User: The site on dihydrofolate reductase, from a Gammaproteobacteria bacterium, mixes greasy side chains, positive charges and exposed loop backbone. How can a small helical binder satisfy all three?

Target: MLPRNGTPLRGAIVAMTHDRVIGLDNGIPWHYPEDLRRFKQRTINSTVVMGRVTWESIGKRPLVNRRNIVISRHPLQNVEWYPDPDSALAQCESEDTWIIGGAQIYQATMDWITLLDITLVPDRIESDQAVCFPQIDENLWQLQSKTVLENSQLENRIYRK

Starting binder, 67 residues: DEDEEFKEFLYAIFDKMSPEQLDKLINLLFKKVKKAKKKKGKKKLYKKLKRILKILWNYYIYEVVLQ

Computed backbone of the complex, before any changes:
Amino acid sequence: MLPRNGTPLRGAIVAMTHDRVIGLDNGIPWHYPEDLRRFKQRTINSTVVMGRVTWESIGKRPLVNRRNIVISRHPLQNVEWYPDPDSALAQCESEDTWIIGGAQIYQATMDWITLLDITLVPDRIESDQAVCFPQIDENLWQLQSKTVLENSQLENRIYRK
Amino acid sequence: DEDEEFKEFLYAIFDKMSPEQLDKLINLLFKKVKKAKKKKGKKKLYKKLKRILKILWNYYIYEVVLQ
């Protein structure tokens, strides 16, 4: 699906509502195993970059068969970490890389990212604890594909700069 | 400590369950958490169920999806 013409991938992968909610501060907003399986298929054998909150949300366990990089202002044990996005991204210039969250990390890396892999979920989340994906400037990002996933509830969209 | 001991106990239980059983349990807990959130006087139950759901969901991601 993604071309590998000698230029490393600089992607972001995310599941979100139609109004860009990606999470809740204190909960799990939805459960779609088909999206999680797709996430594995897309990120396996690559590098994944995440913030400390996301690292903690996956239980502080590295995603297997992927290089795991965590952005944290403070030292972390048992994982490759860097204090800021620029330091982390400097380590990813020669390899396929997926930014996997959270919201602050997506925001800080948006200028570096050249491909968005977005799964739209049908849920509506109305909460003051909602966390959102950055606004997508459609003058900058061009829609490349739409795909309906396995159970037809979920639509995946690929955007490129 | 007690949180880590509780997590290890739950992981031992989850390790005996099939991926289909884990998925069904996640869906059941999701419903119970929503129900507990809406009821007054159920704040303690809500917090406990949410904690169990988080632990189970993290296990499922690691052992079923991302393995």

Advisor: It has to cover nonpolar surface without leaving polar groups cut off from both water and partners. Every structure and outcome here is computed, with nothing measured in a lab.

User: Are the binder substitutions D to H at position 23, in helix 2, and Y to F at position 62, in helix 3, tolerated together?

Advisor: The starting design has no reliable placement on the target, so neither old residue has assignable contacts. The pair is predicted to lose affinity. The variant is also unplaced, leaving the cause unclear.

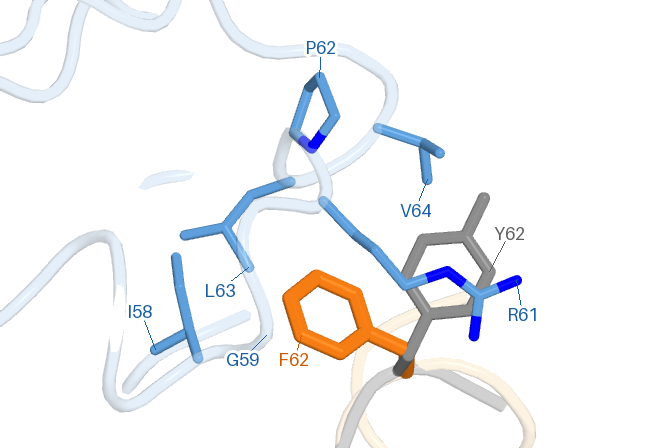
Y to F at position 62 near target I58, R61 and L63, with the old side chain gray, the new one orange and target residues blue. Here and below, any dashes link polar atoms that lie close in one sampled model; the text follows the consensus of the predictions, so the two can differ.

User: True or false: a variant with D to E at position 23 and F to N at position 30, both in helix 2, binds about as well as the start.

Advisor: False; it is predicted to bind worse. Trading a ring for a small amide removes nonpolar surface, but without a dependable pose or separate variants, neither substitution can be blamed.

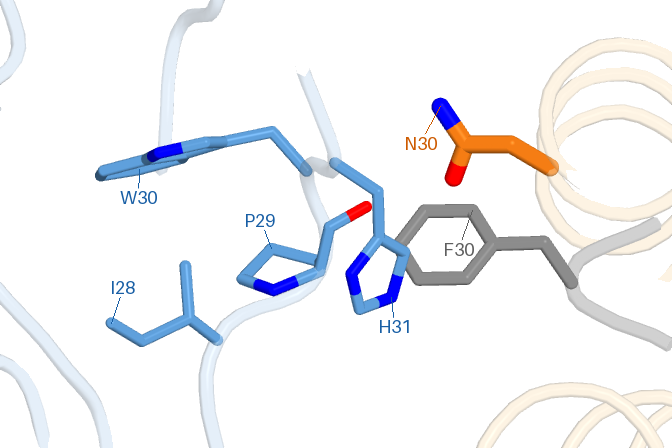
F to N at position 30, near target I28, P29, W30 and H31.

User: For tighter binding, is it worth synthesizing Y to E at position 62 with E to D at position 63?

Advisor: No, the prediction is weaker binding. Helix 3 loses a ring and gains a negative charge, though the docking is too uncertain to say what matters.

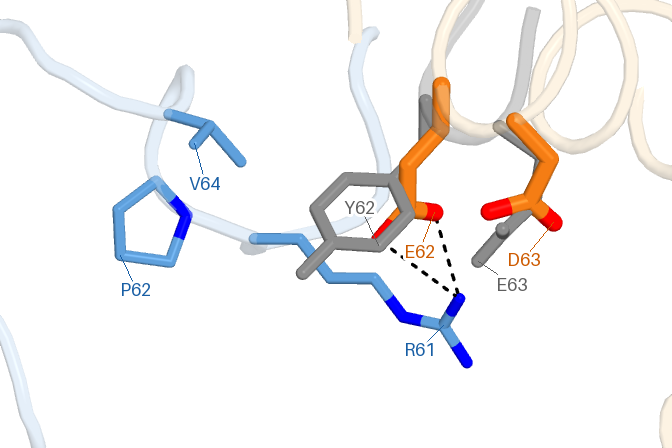
Y to E at position 62 and E to D at position 63, near target R61, P62 and V64.

User: Would Y to F at position 62 alone strengthen the grip?

Advisor: No, modelled binding stays roughly where it was, and the start is kept. This hints that histidine at 23 causes the earlier pair's loss, although the poses remain unresolved.

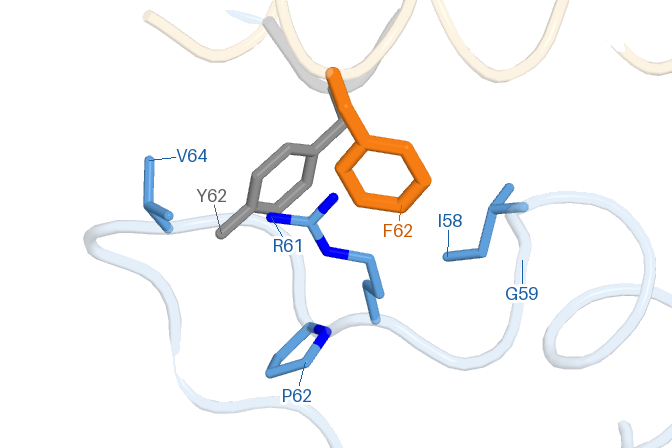
Y to F at position 62, near target I58, R61 and P62.

User: Were helix 3 to carry L to A at position 53 and E to F at position 63, how would the binder fare?

Advisor: Worse than the start, by prediction. There are no trustworthy contacts to separate the shortened leucine from the lost charge.

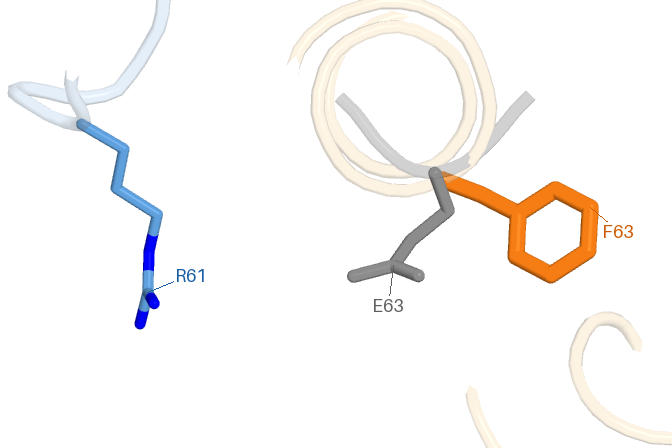
E to F at position 63, near target R61.

User: What's D to E at position 3, in helix 1, likely to do to binding?

Advisor: The expected effect is nothing much. The pose stays uncertain, and the substitution merely lengthens an acid, so the start remains the best design so far.

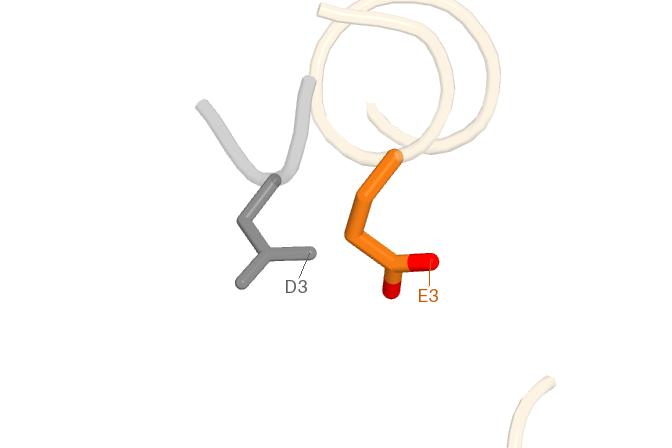
D to E at position 3, with no target residue close enough to draw.

User: Is N to I at position 58, in helix 3, tolerated without loss of affinity?

Advisor: The asparagine has no assignable partner. Its replacement is tolerated, and predicted affinity even improves greatly. The binder now takes a defined position, with its I58 against the target's own I58. Matching one nonpolar side chain with another plausibly anchors the helix. This substitution is carried forward.

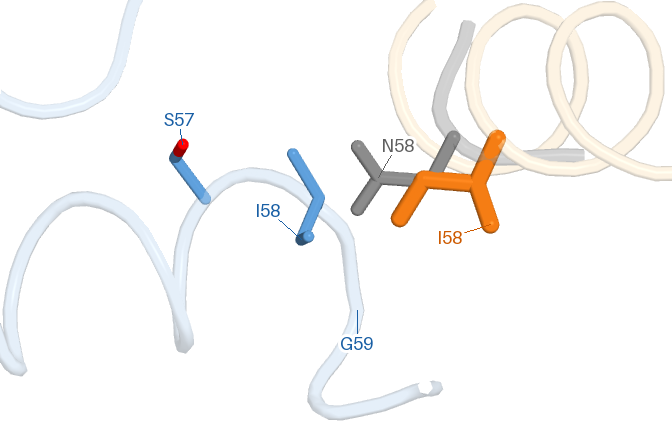
N to I at position 58, near target S57, I58 and G59.

User: Binder L53 only grazes target I28. Claim: a variant with L to D at position 53 and the best design so far bind about equally. True or false?

Advisor: False; the variant is predicted to bind far worse and no longer docks convincingly. So light a contact hardly explains that. A charge may be costly beside nonpolar surface, or aspartate may destabilize helix 3.

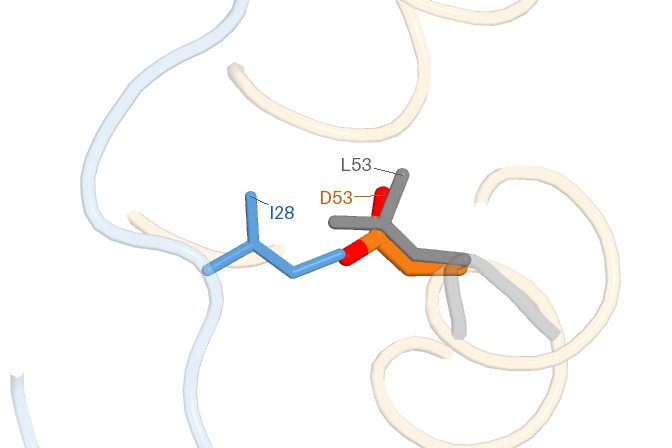
L to D at position 53 near target I28, with the variant laid onto the earlier design's pose.

User: Is Y to W at position 62 worth making if I want tighter binding?

Advisor: Binder Y62 hydrogen-bonds to the backbone of target I58 and R61 and rests against R61 and L63. Tryptophan is expected to bind worse, so no. It adds contact with target P62 but drops the bond to R61. Binder I58 also leaves target I58, and binder Y60 leaves target L36, suggesting that the larger ring disturbs the helix's seating.

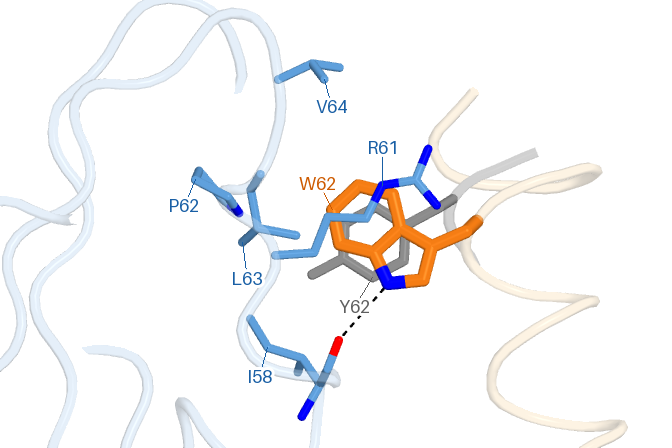
Y to W at position 62, near target I58, R61, P62 and L63.

User: Would F to T at position 30 with Y to R at position 62 strengthen the grip?

Advisor: Binder F30 lies against target I28, P29 and W30, while Y62 holds the backbone just described. The pair weakens the modelled grip. T30 only brushes target H31, and R62 brings positive charge close to target R61. The binder shifts, its D23 trading a hydrogen bond with target H31 for a salt bridge with R37. Lost packing and repulsion could both contribute.

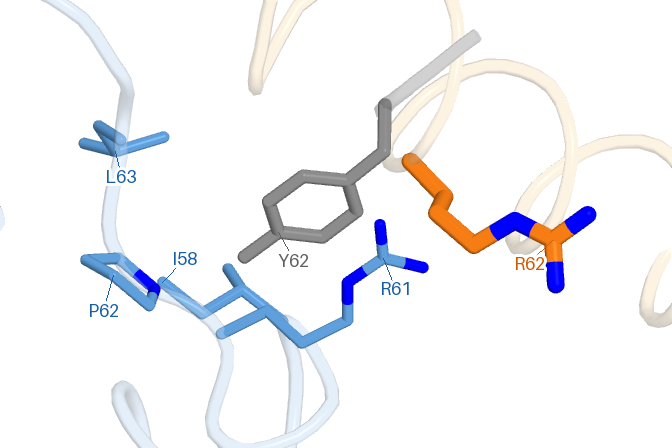
Y to R at position 62, near target I58, R61, P62 and L63.

User: With K to R at position 54 and L to V at position 66, both in helix 3, how would the binder compare?

Advisor: Binder K54 touches target S57 and bonds to its backbone, and binder L66 leans on target K40 and L63. The variant is predicted to fare worse than the best design so far. R54 makes only glancing contacts. V66 keeps target L63 and gains backbone hydrogen bonds with V64 and R66, but binder Y62 loses its own. The new bonds apparently fail to repay those lost.

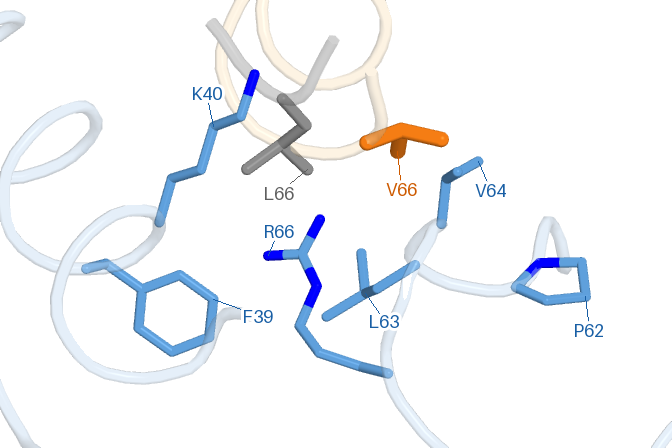
L to V at position 66, near target K40, L63, V64 and R66.

User: Binder I58 sits on target I58. What's I to V at position 58 likely to do?

Advisor: Diminish binding, according to the prediction. Valine still reaches that isoleucine, but binder Y60 loses target L36, and the backbone of binder V65 loses its bond to target K40. Isoleucine's extra carbon may help seat the rest of the helix.

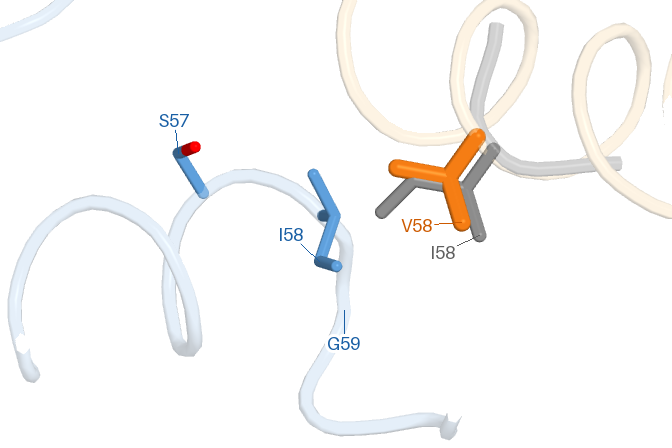
I to V at position 58, near target S57, I58 and G59.

User: Binder F30 covers target I28, P29 and W30. Is F to M at position 30 tolerated?

Advisor: Yes, and computed affinity rises sharply. M30 keeps target I28 and W30 while giving up P29, so added contacts do not explain the gain. A flexible nonpolar chain may fit this loop more comfortably than a rigid ring. The best design so far now carries M30 and I58.

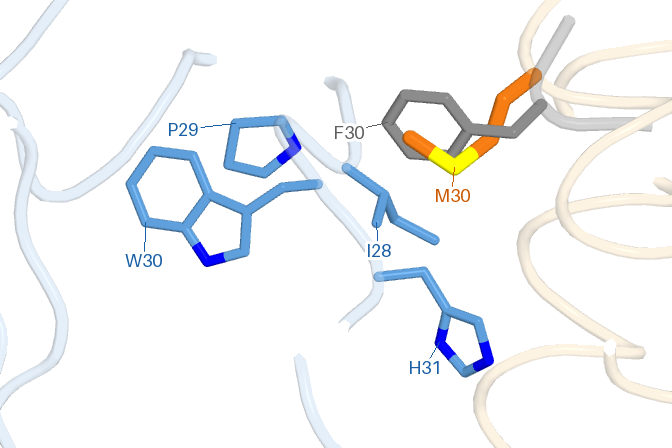
F to M at position 30, near target I28, P29, W30 and H31.

User: Binder E63 forms a salt bridge with target R61. True or false: E to Y at position 63 leaves binding about equal.

Advisor: False; predicted binding is worse. Tyrosine lies against target R61 and hydrogen-bonds to it, but a neutral ring seems a poorer partner for arginine here than an opposite charge.

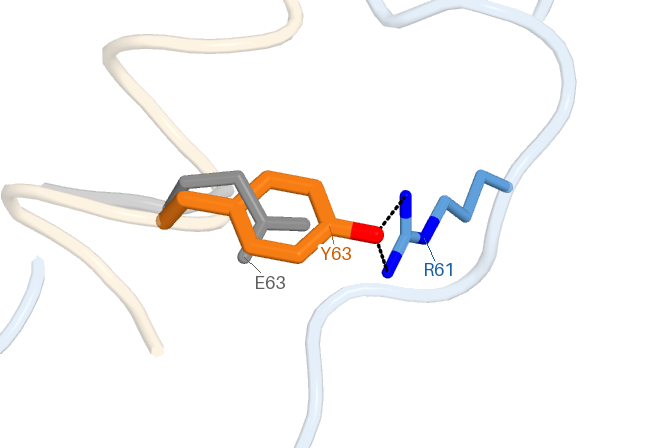
E to Y at position 63, near target R61.

User: Is I to Y at position 58 with L to W at position 66 worth synthesizing?

Advisor: Binder I58 meets target I58, and binder L66 meets target K40 and L63. Replacing both is predicted to weaken binding greatly, so no. Y58 bonds to the backbone of target E56, S57 and G59, and W66 extends to target L36 and F39. Yet binder K54 no longer packs against target S57, and binder V65 loses its bond to target K40. One or both rings may be too bulky, despite their new contacts.

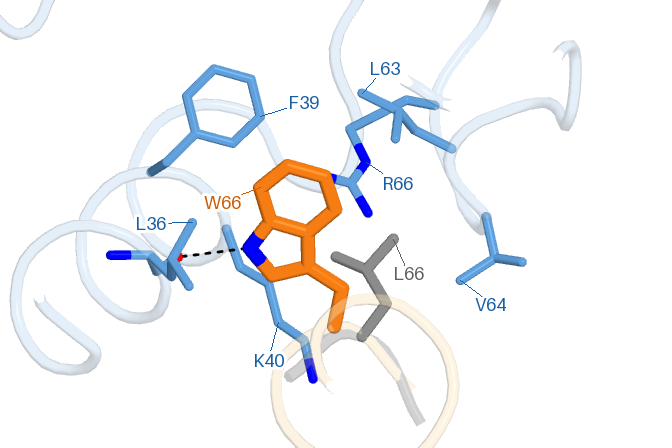
L to W at position 66, near target L36, F39, K40 and L63.

User: Now that binder Y62 bonds to the backbone of target I58 and R61, would Y to F at position 62 tighten the hold?

Advisor: No, predicted binding is about unchanged. Phenylalanine gives up those bonds but nestles among target I58, R61, P62 and L63. The ring probably matters more than the hydroxyl, whose bonds may only repay the cost of leaving water. Y62 stays.

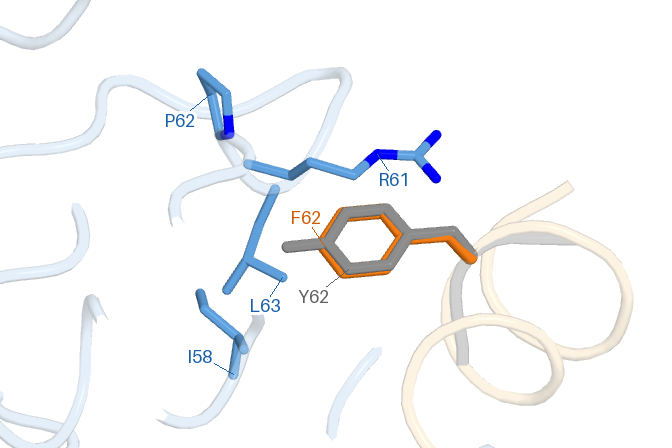
Y to F at position 62, near target I58, R61, P62 and L63.

User: Suppose the binder carries K to L at position 54 and Y to I at position 62, replacing side chains that bond to target backbone at S57, I58 and R61. How does it fare?

Advisor: Far worse than the best design so far, as modelled. L54 contacts target I28 instead of S57, I62 retains only target R61, and binder V65 loses its bond to target K40. Removing the ring and the backbone bonds together may loosen helix 3, though each substitution's share is unknown.

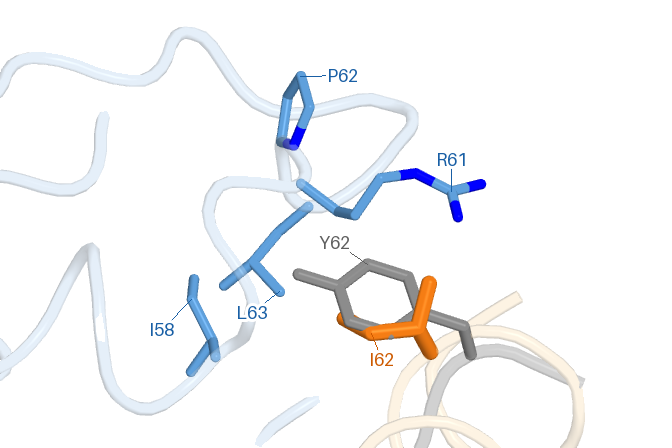
Y to I at position 62, near target I58, R61, P62 and L63.

User: What are K to H at position 54 and L to E at position 66 likely to do together?

Advisor: Binder K54 holds target S57, and binder L66 rests on target K40 and L63. The pair is predicted to enhance binding. H54 preserves the S57 contacts. E66 forms a salt bridge with target R66, bonds to the backbone of V64, and engages K40 through packing and its own backbone. Binder W57, I58 and V65 gain packing against target I58, G59 and K40, respectively. An acid plausibly suits this basic patch, but neither substitution is isolated for credit. Both are carried forward.

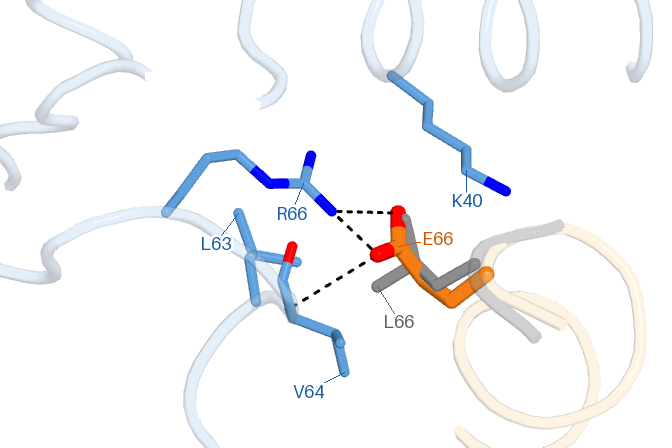
L to E at position 66, near target K40, L63, V64 and R66.

User: Are M to F at position 30 and Y to R at position 62 tolerated without losing affinity?

Advisor: Binder M30 now touches target W30, while Y62 engages target I58, R61 and L63. The pair loses predicted affinity. F30 spreads across target I28 through H31. R62 bonds to the backbone of target G59 but sits close to target R61, whose salt bridge with binder E63 disappears. Repulsion is a likely contributor, as is undoing the favorable methionine.

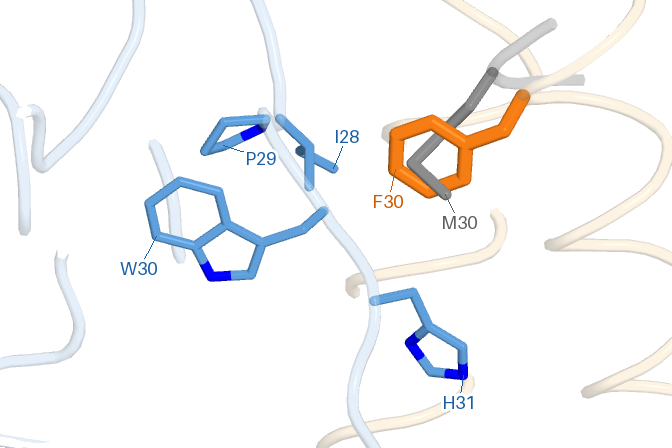
M to F at position 30, near target I28, P29, W30 and H31.

User: Which design is best overall, and what does this target want from a binder?

Advisor: The best design is: DEDEEFKEFLYAIFDKMSPEQLDKLINLLMKKVKKAKKKKGKKKLYKKLKRILHILWIYYIYEVVEQ

It carries F to M at position 30, K to H at position 54, N to I at position 58 and L to E at position 66. Its interface is confidently modelled, and its predicted binding is far better than the start's.

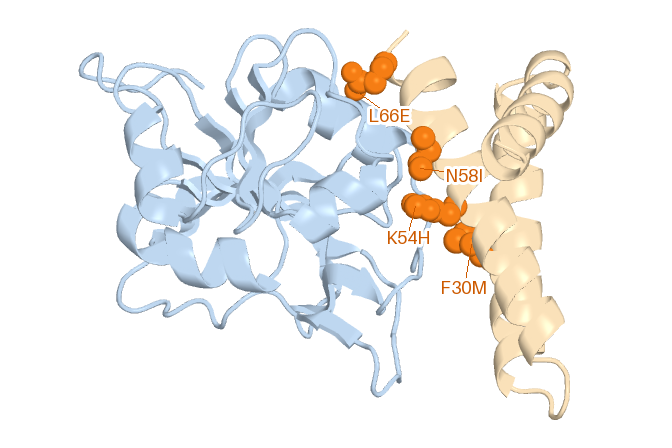
The whole final complex, with the target pale blue, the binder pale orange and side chains that differ from the start as orange spheres.

The predictions favor a closely fitted nonpolar center. The clearest preferences are isoleucine at binder position 58, against target I58 and G59, and methionine at 30, against target W30. Binder L53 and W57 cover target I28, while binder Y60 and V65 meet target L36, though of these only L53 is varied. Position 62 does best with tyrosine or phenylalanine beside target R61 and L63.

Around that center, they favor polar partners: glutamate at binder 63 for target R61 and, on the evidence of a paired change, histidine at 54 for the backbone of target S57 with glutamate at 66 for target R66.

They disfavor aspartate at binder 53, valine at 58, tryptophan at 62 and tyrosine at 63. Combined substitutions also caution against arginine at 62, small polar residues at 30, and large rings at 58 and 66 together. At this site, suitable size and charge appear to matter more than touching additional residues.